User: The target is an NTF2 fold immunity protein domain-containing protein from Bacteroidales.

Target sequence: MDDVTKKTIEELVLNFISEMNEWEKFCNNLKKENTQLSWNEKQDMMKQKVASIFIKYCTNKERKMSRPNALSWGSEGSYIYDSKEEKTVDIQESRKNRFIVITQNDNKYLQYVIVKKDNKYLIDSKKRRFLDEDKWYVDYL

Starting binder: QENYVLPVESFEEYQEFLEAMAELEEILASGNPEVKDIKHYLRVFETDPDYRFDLSINAYLYKKEGKTVLDFLKDDDAENEAD

Folding the sequences together gives this model.
Amino acid sequence: MDDVTKKTIEELVLNFISEMNEWEKFCNNLKKENTQLSWNEKQDMMKQKVASIFIKYCTNKERKMSRPNALSWGSEGSYIYDSKEEKTVDIQESRKNRFIVITQNDNKYLQYVIVKKDNKYLIDSKKRRFLDEDKWYVDYL
Amino acid sequence: QENYVLPVESFEEYQEFLEAMAELEEILASGNPEVKDIKHYLRVFETDPDYRFDLSINAYLYKKEGKTVLDFLKDDDAENEAD
């Protein structure tokens, strides 16, 4: 795998993490705002924003049980996607047009699967593993 | 900490979500031998609020489709996939 491809898929994943982190901050701020918006209106804004992130970065498949169809986000200090804490630790080509980016935070490894389709790199799925366990579990983007 | 938007439109559906979460907790705490990797899921429930929510919403959605929380915990999608 050449250095340009490696940099491209790493940047894809790190940019996704960053935009998801900003979405989590947006959700926390919107939840706290003393505005005339109803809770349903706030929910629609949160849903629309995360859906636009998924269109930009992720494969177009139905994610029935997770974001962007069901919403969850972390509080300050406990973000699901924390761009300051989550760092790349490995990048692999698993087969033609399929790549794996492994990141690490303070308690887990994360494994992102990236696919190349129509000259575009998109994130397809994620797995997680606690640092002291030896098994990868399905996670959700 | 309630940092989530439930896929529910009524108080009745909200109650069904709470029942699914409680049922999930009970199954895991009981040590049900039909649940593969039950120690891992207990750890998730005790230590990881975002994965705890993800498990709970998925259990709820399973019940909406006429399945059970135990069915969710036995589903292959909850199992580890080989690389």

Model: All structures and outcomes here are computed predictions, unconfirmed by experiment.

User: Does H40Y/N80V push affinity up or down? The binder's His40, in helix 2, hydrogen-bonds to target Arg128 and Glu133 and rests against Phe130 and Tyr137. Its Asn80, in helix 4, has no lasting contact.

Model: Neither direction, the prediction suggests, so the starting design stays. Tyr40 loses the hydrogen bonds but keeps the aromatic contacts, which may be what matters here. Val80 finds no steady partner.

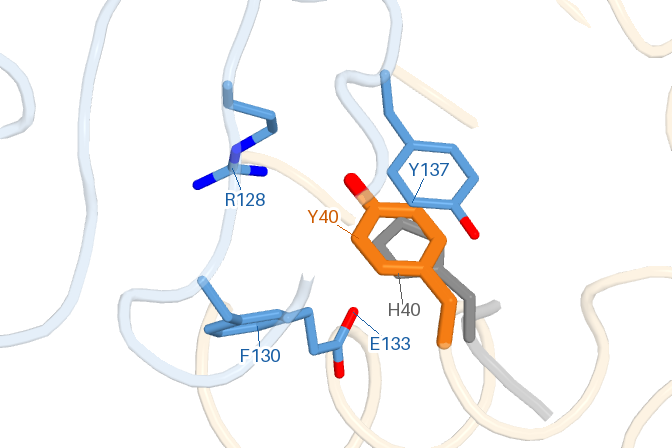
H40Y beside target Arg128, Phe130, Glu133 and Tyr137, with the old side chain gray, the new orange and target residues blue. Each close-up shows one of several predicted models, with close polar atoms joined by dashes; some don't hold up in repeat predictions, and the text doesn't count them.

User: Report the expected outcome of V44A/D54H. Val44, in helix 2, touches target Phe130; Asp54, in helix 3, lies against target Tyr140, near Asp139.

Model: Likely greatly improved, making this the best design so far. Ala44 still touches Phe130, and His54 meets target Ser66 and Tyr140. Removing a negative charge beside Asp139 plausibly relieves repulsion, though neither swap is tested alone.

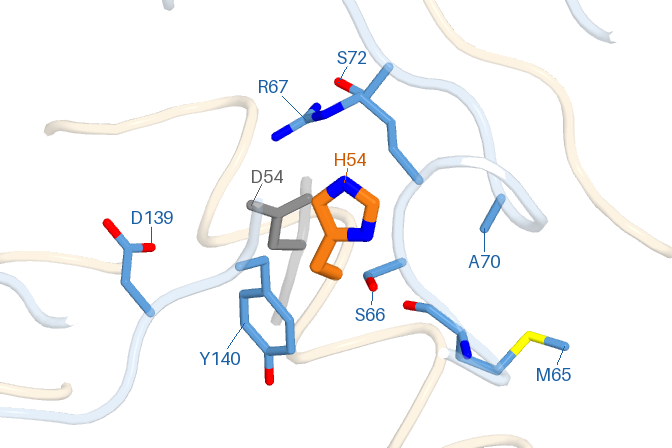
D54H among target Ser66, Asp139 and Tyr140.

User: Is binding impaired by adding R43F/F53N? Arg43 touches target Phe130 and salt-bridges to Asp132; Phe53, in helix 3, covers target Ala70 and Ser72.

Model: Yes, severely, by prediction. Phe43 keeps only the Phe130 contact, and Asn53 hydrogen-bonds to Ser72. The lost salt bridge or the lost aromatic packing could be responsible.

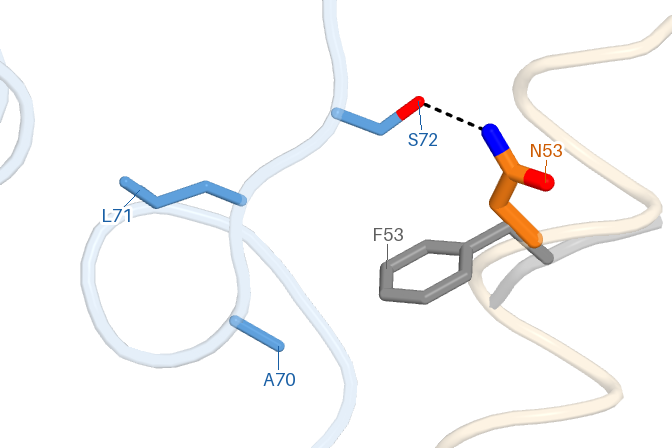
F53N beside target Ala70, Leu71 and Ser72.

User: Which way does H40Y alone move affinity? His40 now sits against target Arg128, Phe130 and Tyr137 and hydrogen-bonds to Glu133.

Model: Predicted affinity hardly moves, so His40 stays. Tyr40 hydrogen-bonds to Arg128 and keeps the aromatic neighbors, suggesting that either ring suits this patch.

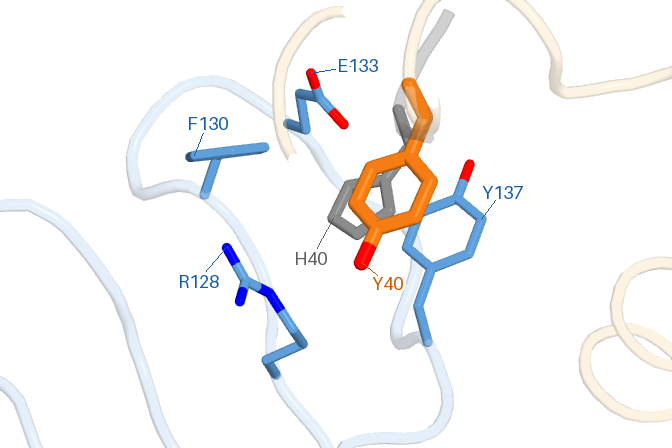
H40Y with target Arg128, Phe130, Glu133 and Tyr137.

User: What is expected of V5Y? Val5, in the binder's opening loop, contacts target Gln43, Leu71 and Trp73, and pairs backbones with Leu71.

Model: Binding is predicted to be comparable. Tyr5 retains the Gln43 and Leu71 contacts and the backbone bond, which needs no particular side chain and may explain the tolerance.

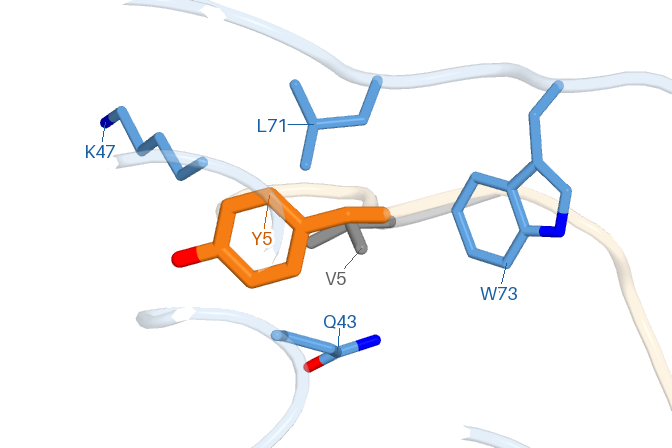
V5Y near target Gln43, Leu71 and Trp73.

User: Does D50S impair binding? Asp50, in helix 3, salt-bridges to target Arg67, hydrogen-bonds to Ser72 and touches Ile80.

Model: No, modelled binding is preserved. Ser50 hydrogen-bonds to Arg67 and Ser72 and still meets Ile80, so the charge appears dispensable.

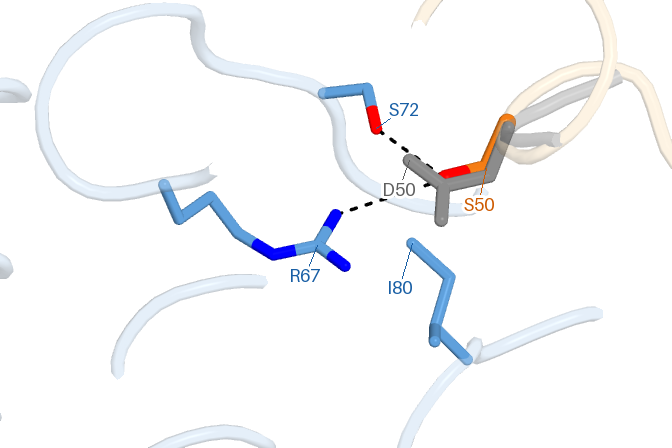
D50S beside target Arg67, Ser72 and Ile80.

User: Does H54V/L55I raise or lower affinity? His54 contacts target Ser66 and Tyr140, which binder Leu55 only grazes.

Model: It lowers predicted affinity. Both new residues touch Tyr140, but Val54 misses Ser66. Histidine may offer more than the absence of negative charge, or these beta-branched replacements may suit the helix poorly.

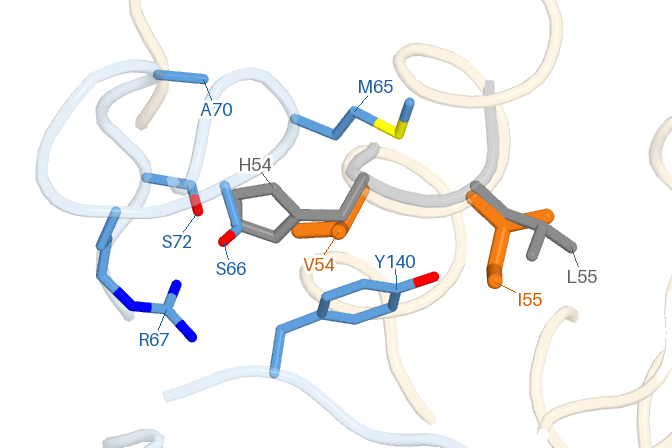
H54V/L55I near target Ser66 and Tyr140.

User: Give the expected outcome of E2Y/D50E. Glu2's backbone hydrogen-bonds to target Lys31, while Asp50 engages target Arg67, Ser72 and Ile80.

Model: Binding is expected to weaken. The binder shifts, with Tyr2 reaching target Ser72, Trp73 and Ile80. Glu50 keeps the salt bridge but approaches target Asp139, so repulsion may contribute.

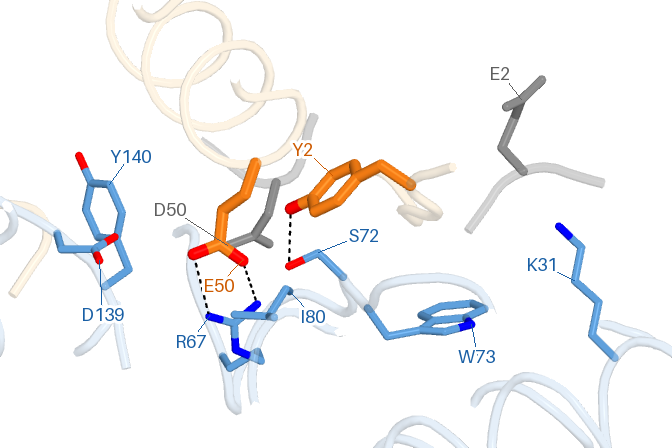
E2Y/D50E among target Lys31, Arg67, Ser72, Trp73, Ile80 and Asp139.

User: Is binding hurt by D50N/N58F? Asp50 has those same partners, and Asn58, in helix 3, brushes target Met65 and Tyr140.

Model: Yes, it is predicted to suffer. Asn50 loses the salt bridge but hydrogen-bonds to target Ser72 and Trp73's backbone; Phe58 lies against Met65 and Tyr140. Since uncharged Ser50 is tolerated, bulk at 58 is a suspect, though an unproven one.

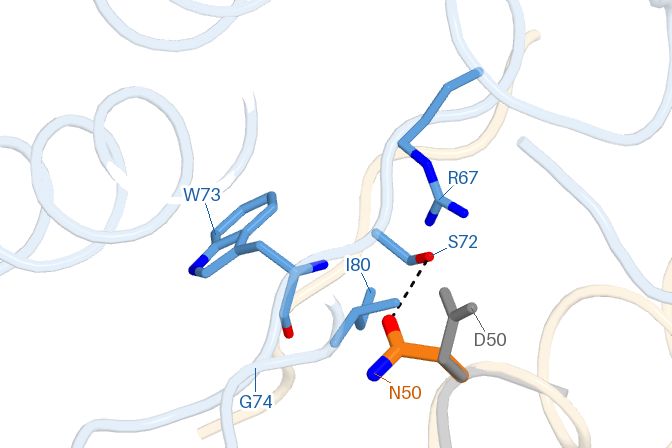
D50N beside target Arg67, Ser72, Trp73 and Ile80.

User: Does N3V send affinity up or down? Asn3, in the opening loop, hydrogen-bonds to target Lys31 and Ser75 and pairs backbones with Trp73.

Model: Far down, in the prediction. Val3 keeps the backbone pairing and touches Lys31 and Trp73, but its side chain cannot hydrogen-bond, which probably explains the drop.

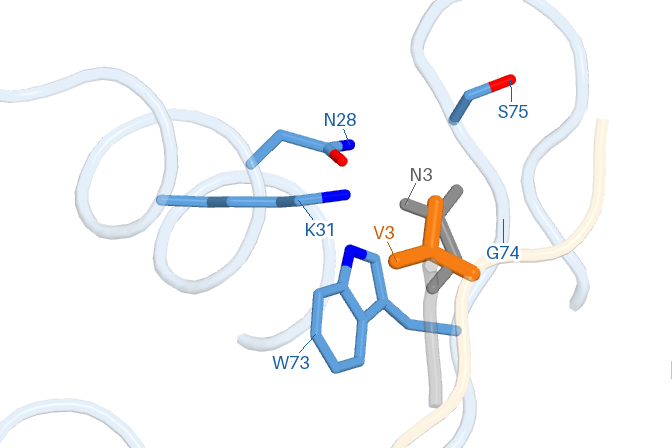
N3V near target Lys31, Trp73 and Ser75.

User: How should I57Y compare with the best design so far? Ile57, in helix 3, touches target Met65.

Model: Predicted binding improves, and this mutant is carried forward. Tyr57 spans target Met65 and Ala70, so its ring probably covers more nonpolar surface.

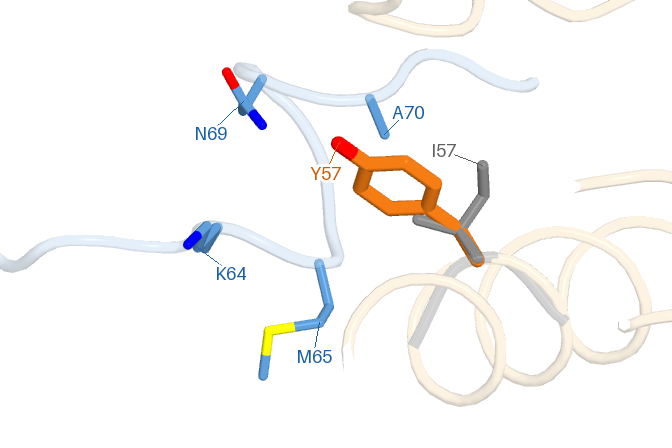
I57Y beside target Met65 and Ala70.

User: Does Y57R/E81L impair binding? Tyr57 has those contacts, and Glu81, in helix 4, salt-bridges to target Lys135.

Model: Yes, computed binding weakens. Arg57 touches Ala70 and hydrogen-bonds to target Lys64's backbone but leaves Met65, which Leu81 merely skims. Losing either the ring or the salt bridge could account for it.

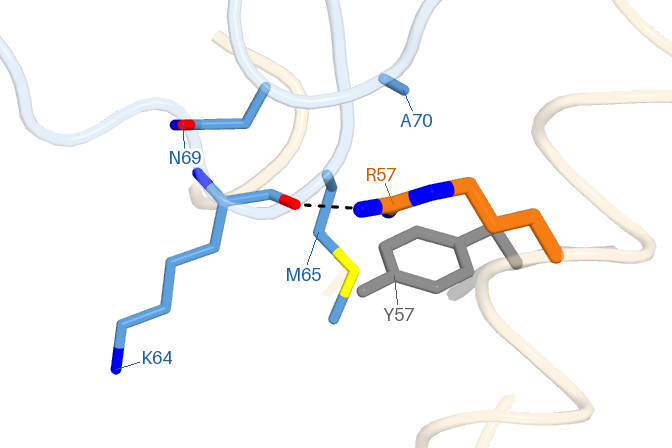
Y57R near target Lys64, Met65 and Ala70.

User: Which way does E12D push affinity? Glu12, in helix 1, has no consistent target contact.

Model: Neither way, as modelled. Asp12 also stays clear of the target, so shortening this side chain presumably matters little.

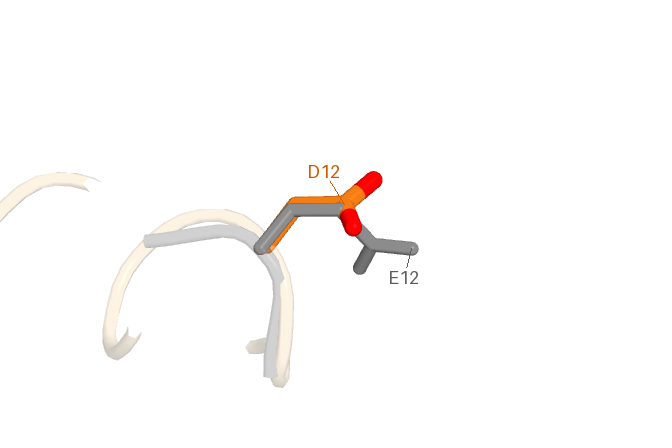
E12D, with no target residue close enough to draw.

User: Report the expectation for R43H/E79N. Arg43 touches target Phe130 and salt-bridges to Asp132 and Glu133; Glu79, in helix 4, meets target Val138.

Model: Comparable binding is predicted. His43 keeps Phe130 without the salt bridges, and Asn79 scarcely reaches Val138. Those bridges look optional, which points toward F53N as the likelier cause of the R43F/F53N drop.

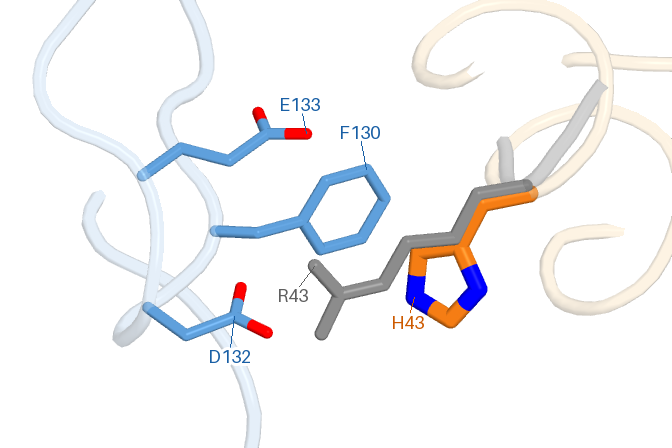
R43H beside target Phe130, Asp132 and Glu133.

User: Is binding impaired by D48Y/Y57S? Asp48, in a binder loop, salt-bridges to target Lys108, and Tyr57 covers target Met65 and Ala70.

Model: Yes, predicted binding falls sharply. This mutant cannot be placed reliably on the target, so no new contacts explain the result. Losing the charge pair, the ring or both may be to blame.

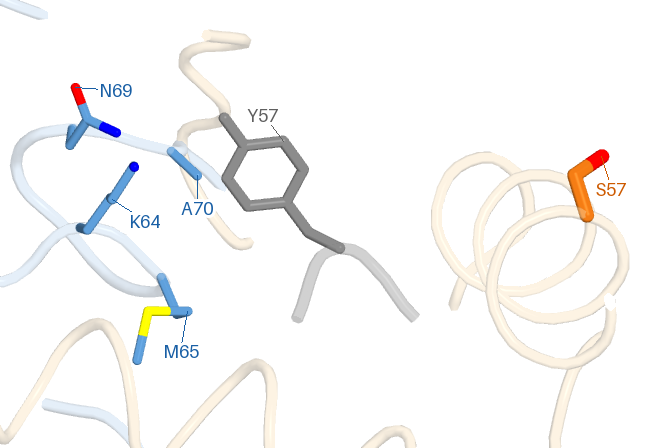
Y57S laid onto the earlier design's pose, near target Met65 and Ala70.

User: Does D37I/D50Y move affinity up or down? Loop residue Asp37 salt-bridges to target Lys135 and hydrogen-bonds to Tyr137; Asp50 still engages target Arg67, Ser72 and Ile80.

Model: Neither, according to the prediction. Ile37 rests on Tyr137, while Tyr50 keeps Ile80 and hydrogen-bonds to target Arg128 and Asp139. The new bonds may offset the lost salt bridges.

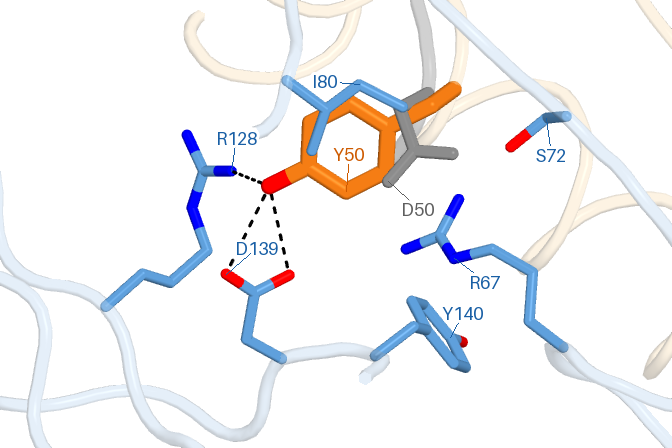
D50Y among target Arg67, Ile80, Arg128 and Asp139.

User: What is the outlook for N58G/D76L? Asn58 now touches target Met65 and hydrogen-bonds to Tyr140, which binder Asp76, in helix 4, only grazes.

Model: Binding is expected to improve, making this the best design so far. Leu76 settles against target Val138, Gly58 hardly touches Met65, and binder Tyr62 gains contact with that methionine. Better nonpolar packing is a plausible reason, but neither swap can take the credit alone.

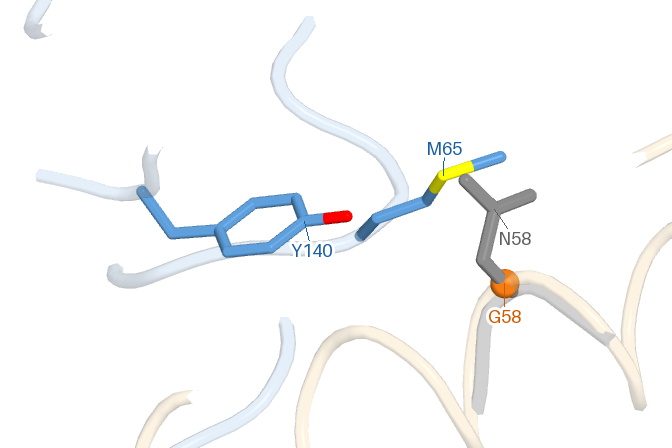
N58G beside target Met65 and Tyr140.

User: Does adding E2L/N80D harm binding? Glu2 brushes target Lys31 and Trp73; Asn80 now touches target Tyr137 and hydrogen-bonds to Val138's backbone.

Model: No, it is predicted to hold steady. Asp80 keeps those contacts, perhaps explaining the tolerance, and its backbone bonds to target Lys135. Leu2 meets target Ser72 and Ile80, with no evident net gain.

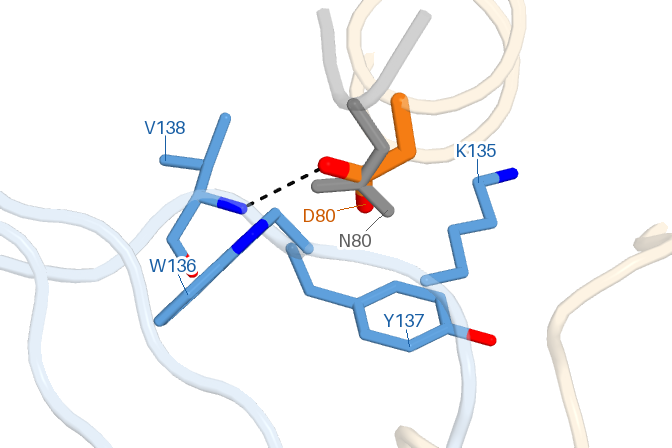
N80D near target Lys135, Tyr137 and Val138.

User: Does N3I/L55Y push affinity up or down? Asn3 hydrogen-bonds to target Lys31, Trp73 and Ser75, while Leu55 just reaches target Tyr140.

Model: Down, as computed. Tyr55 leans on Tyr140, and Ile3 keeps the backbone pairing with Trp73 but loses the side-chain hydrogen bonds. The resemblance to N3V makes position 3 the likelier cause.

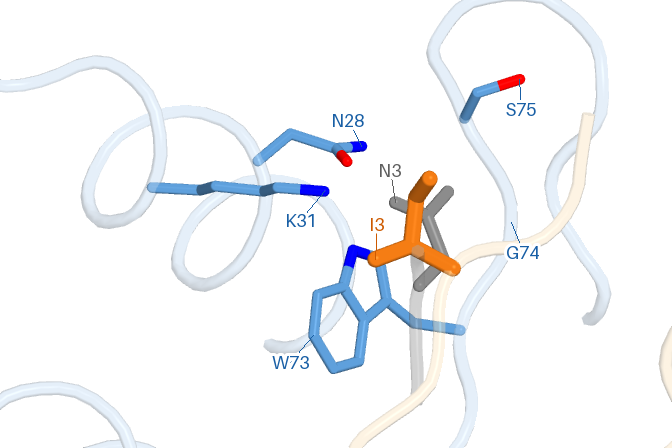
N3I beside target Lys31, Trp73 and Ser75.

User: Which design ranks highest overall?

Model: The mutant carrying V44A/D54H/I57Y/N58G/D76L, which has a confidently modelled interface and is predicted to bind far better than the start.

Its sequence: QENYVLPVESFEEYQEFLEAMAELEEILASGNPEVKDIKHYLRAFETDPDYRFHLSYGAYLYKKEGKTVLDFLKDLDAENEAD

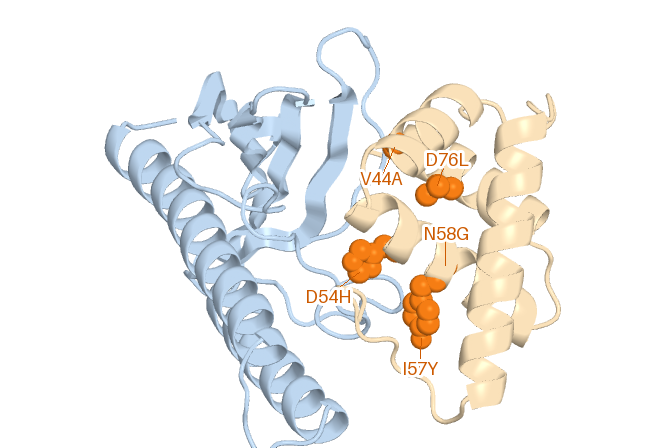
The whole final complex, with the target pale blue, the binder pale orange and side chains that differ from the start as orange spheres.

User: What does this target want from a binder?

Model: The predictions favor an opening loop that pairs backbones with target Leu71 and Trp73, with binder Asn3 hydrogen-bonding to target Lys31 and Ser75. In helix 3, they favor tyrosine at 57 over target Met65 and Ala70. Paired swaps also suggest an aromatic ring at 53, histidine at 54, and a small residue at 58 together with a nonpolar one at 76, facing target Val138.

Binder positions 5 and 40 accept tyrosine, and the salt bridges from 37, 43 and 50 appear replaceable. The predictions argue against nonpolar branched residues at 3 and, less certainly, against removing the rings at 53 and 57, adding bulk at 58, or bringing negative charge close to target Asp139.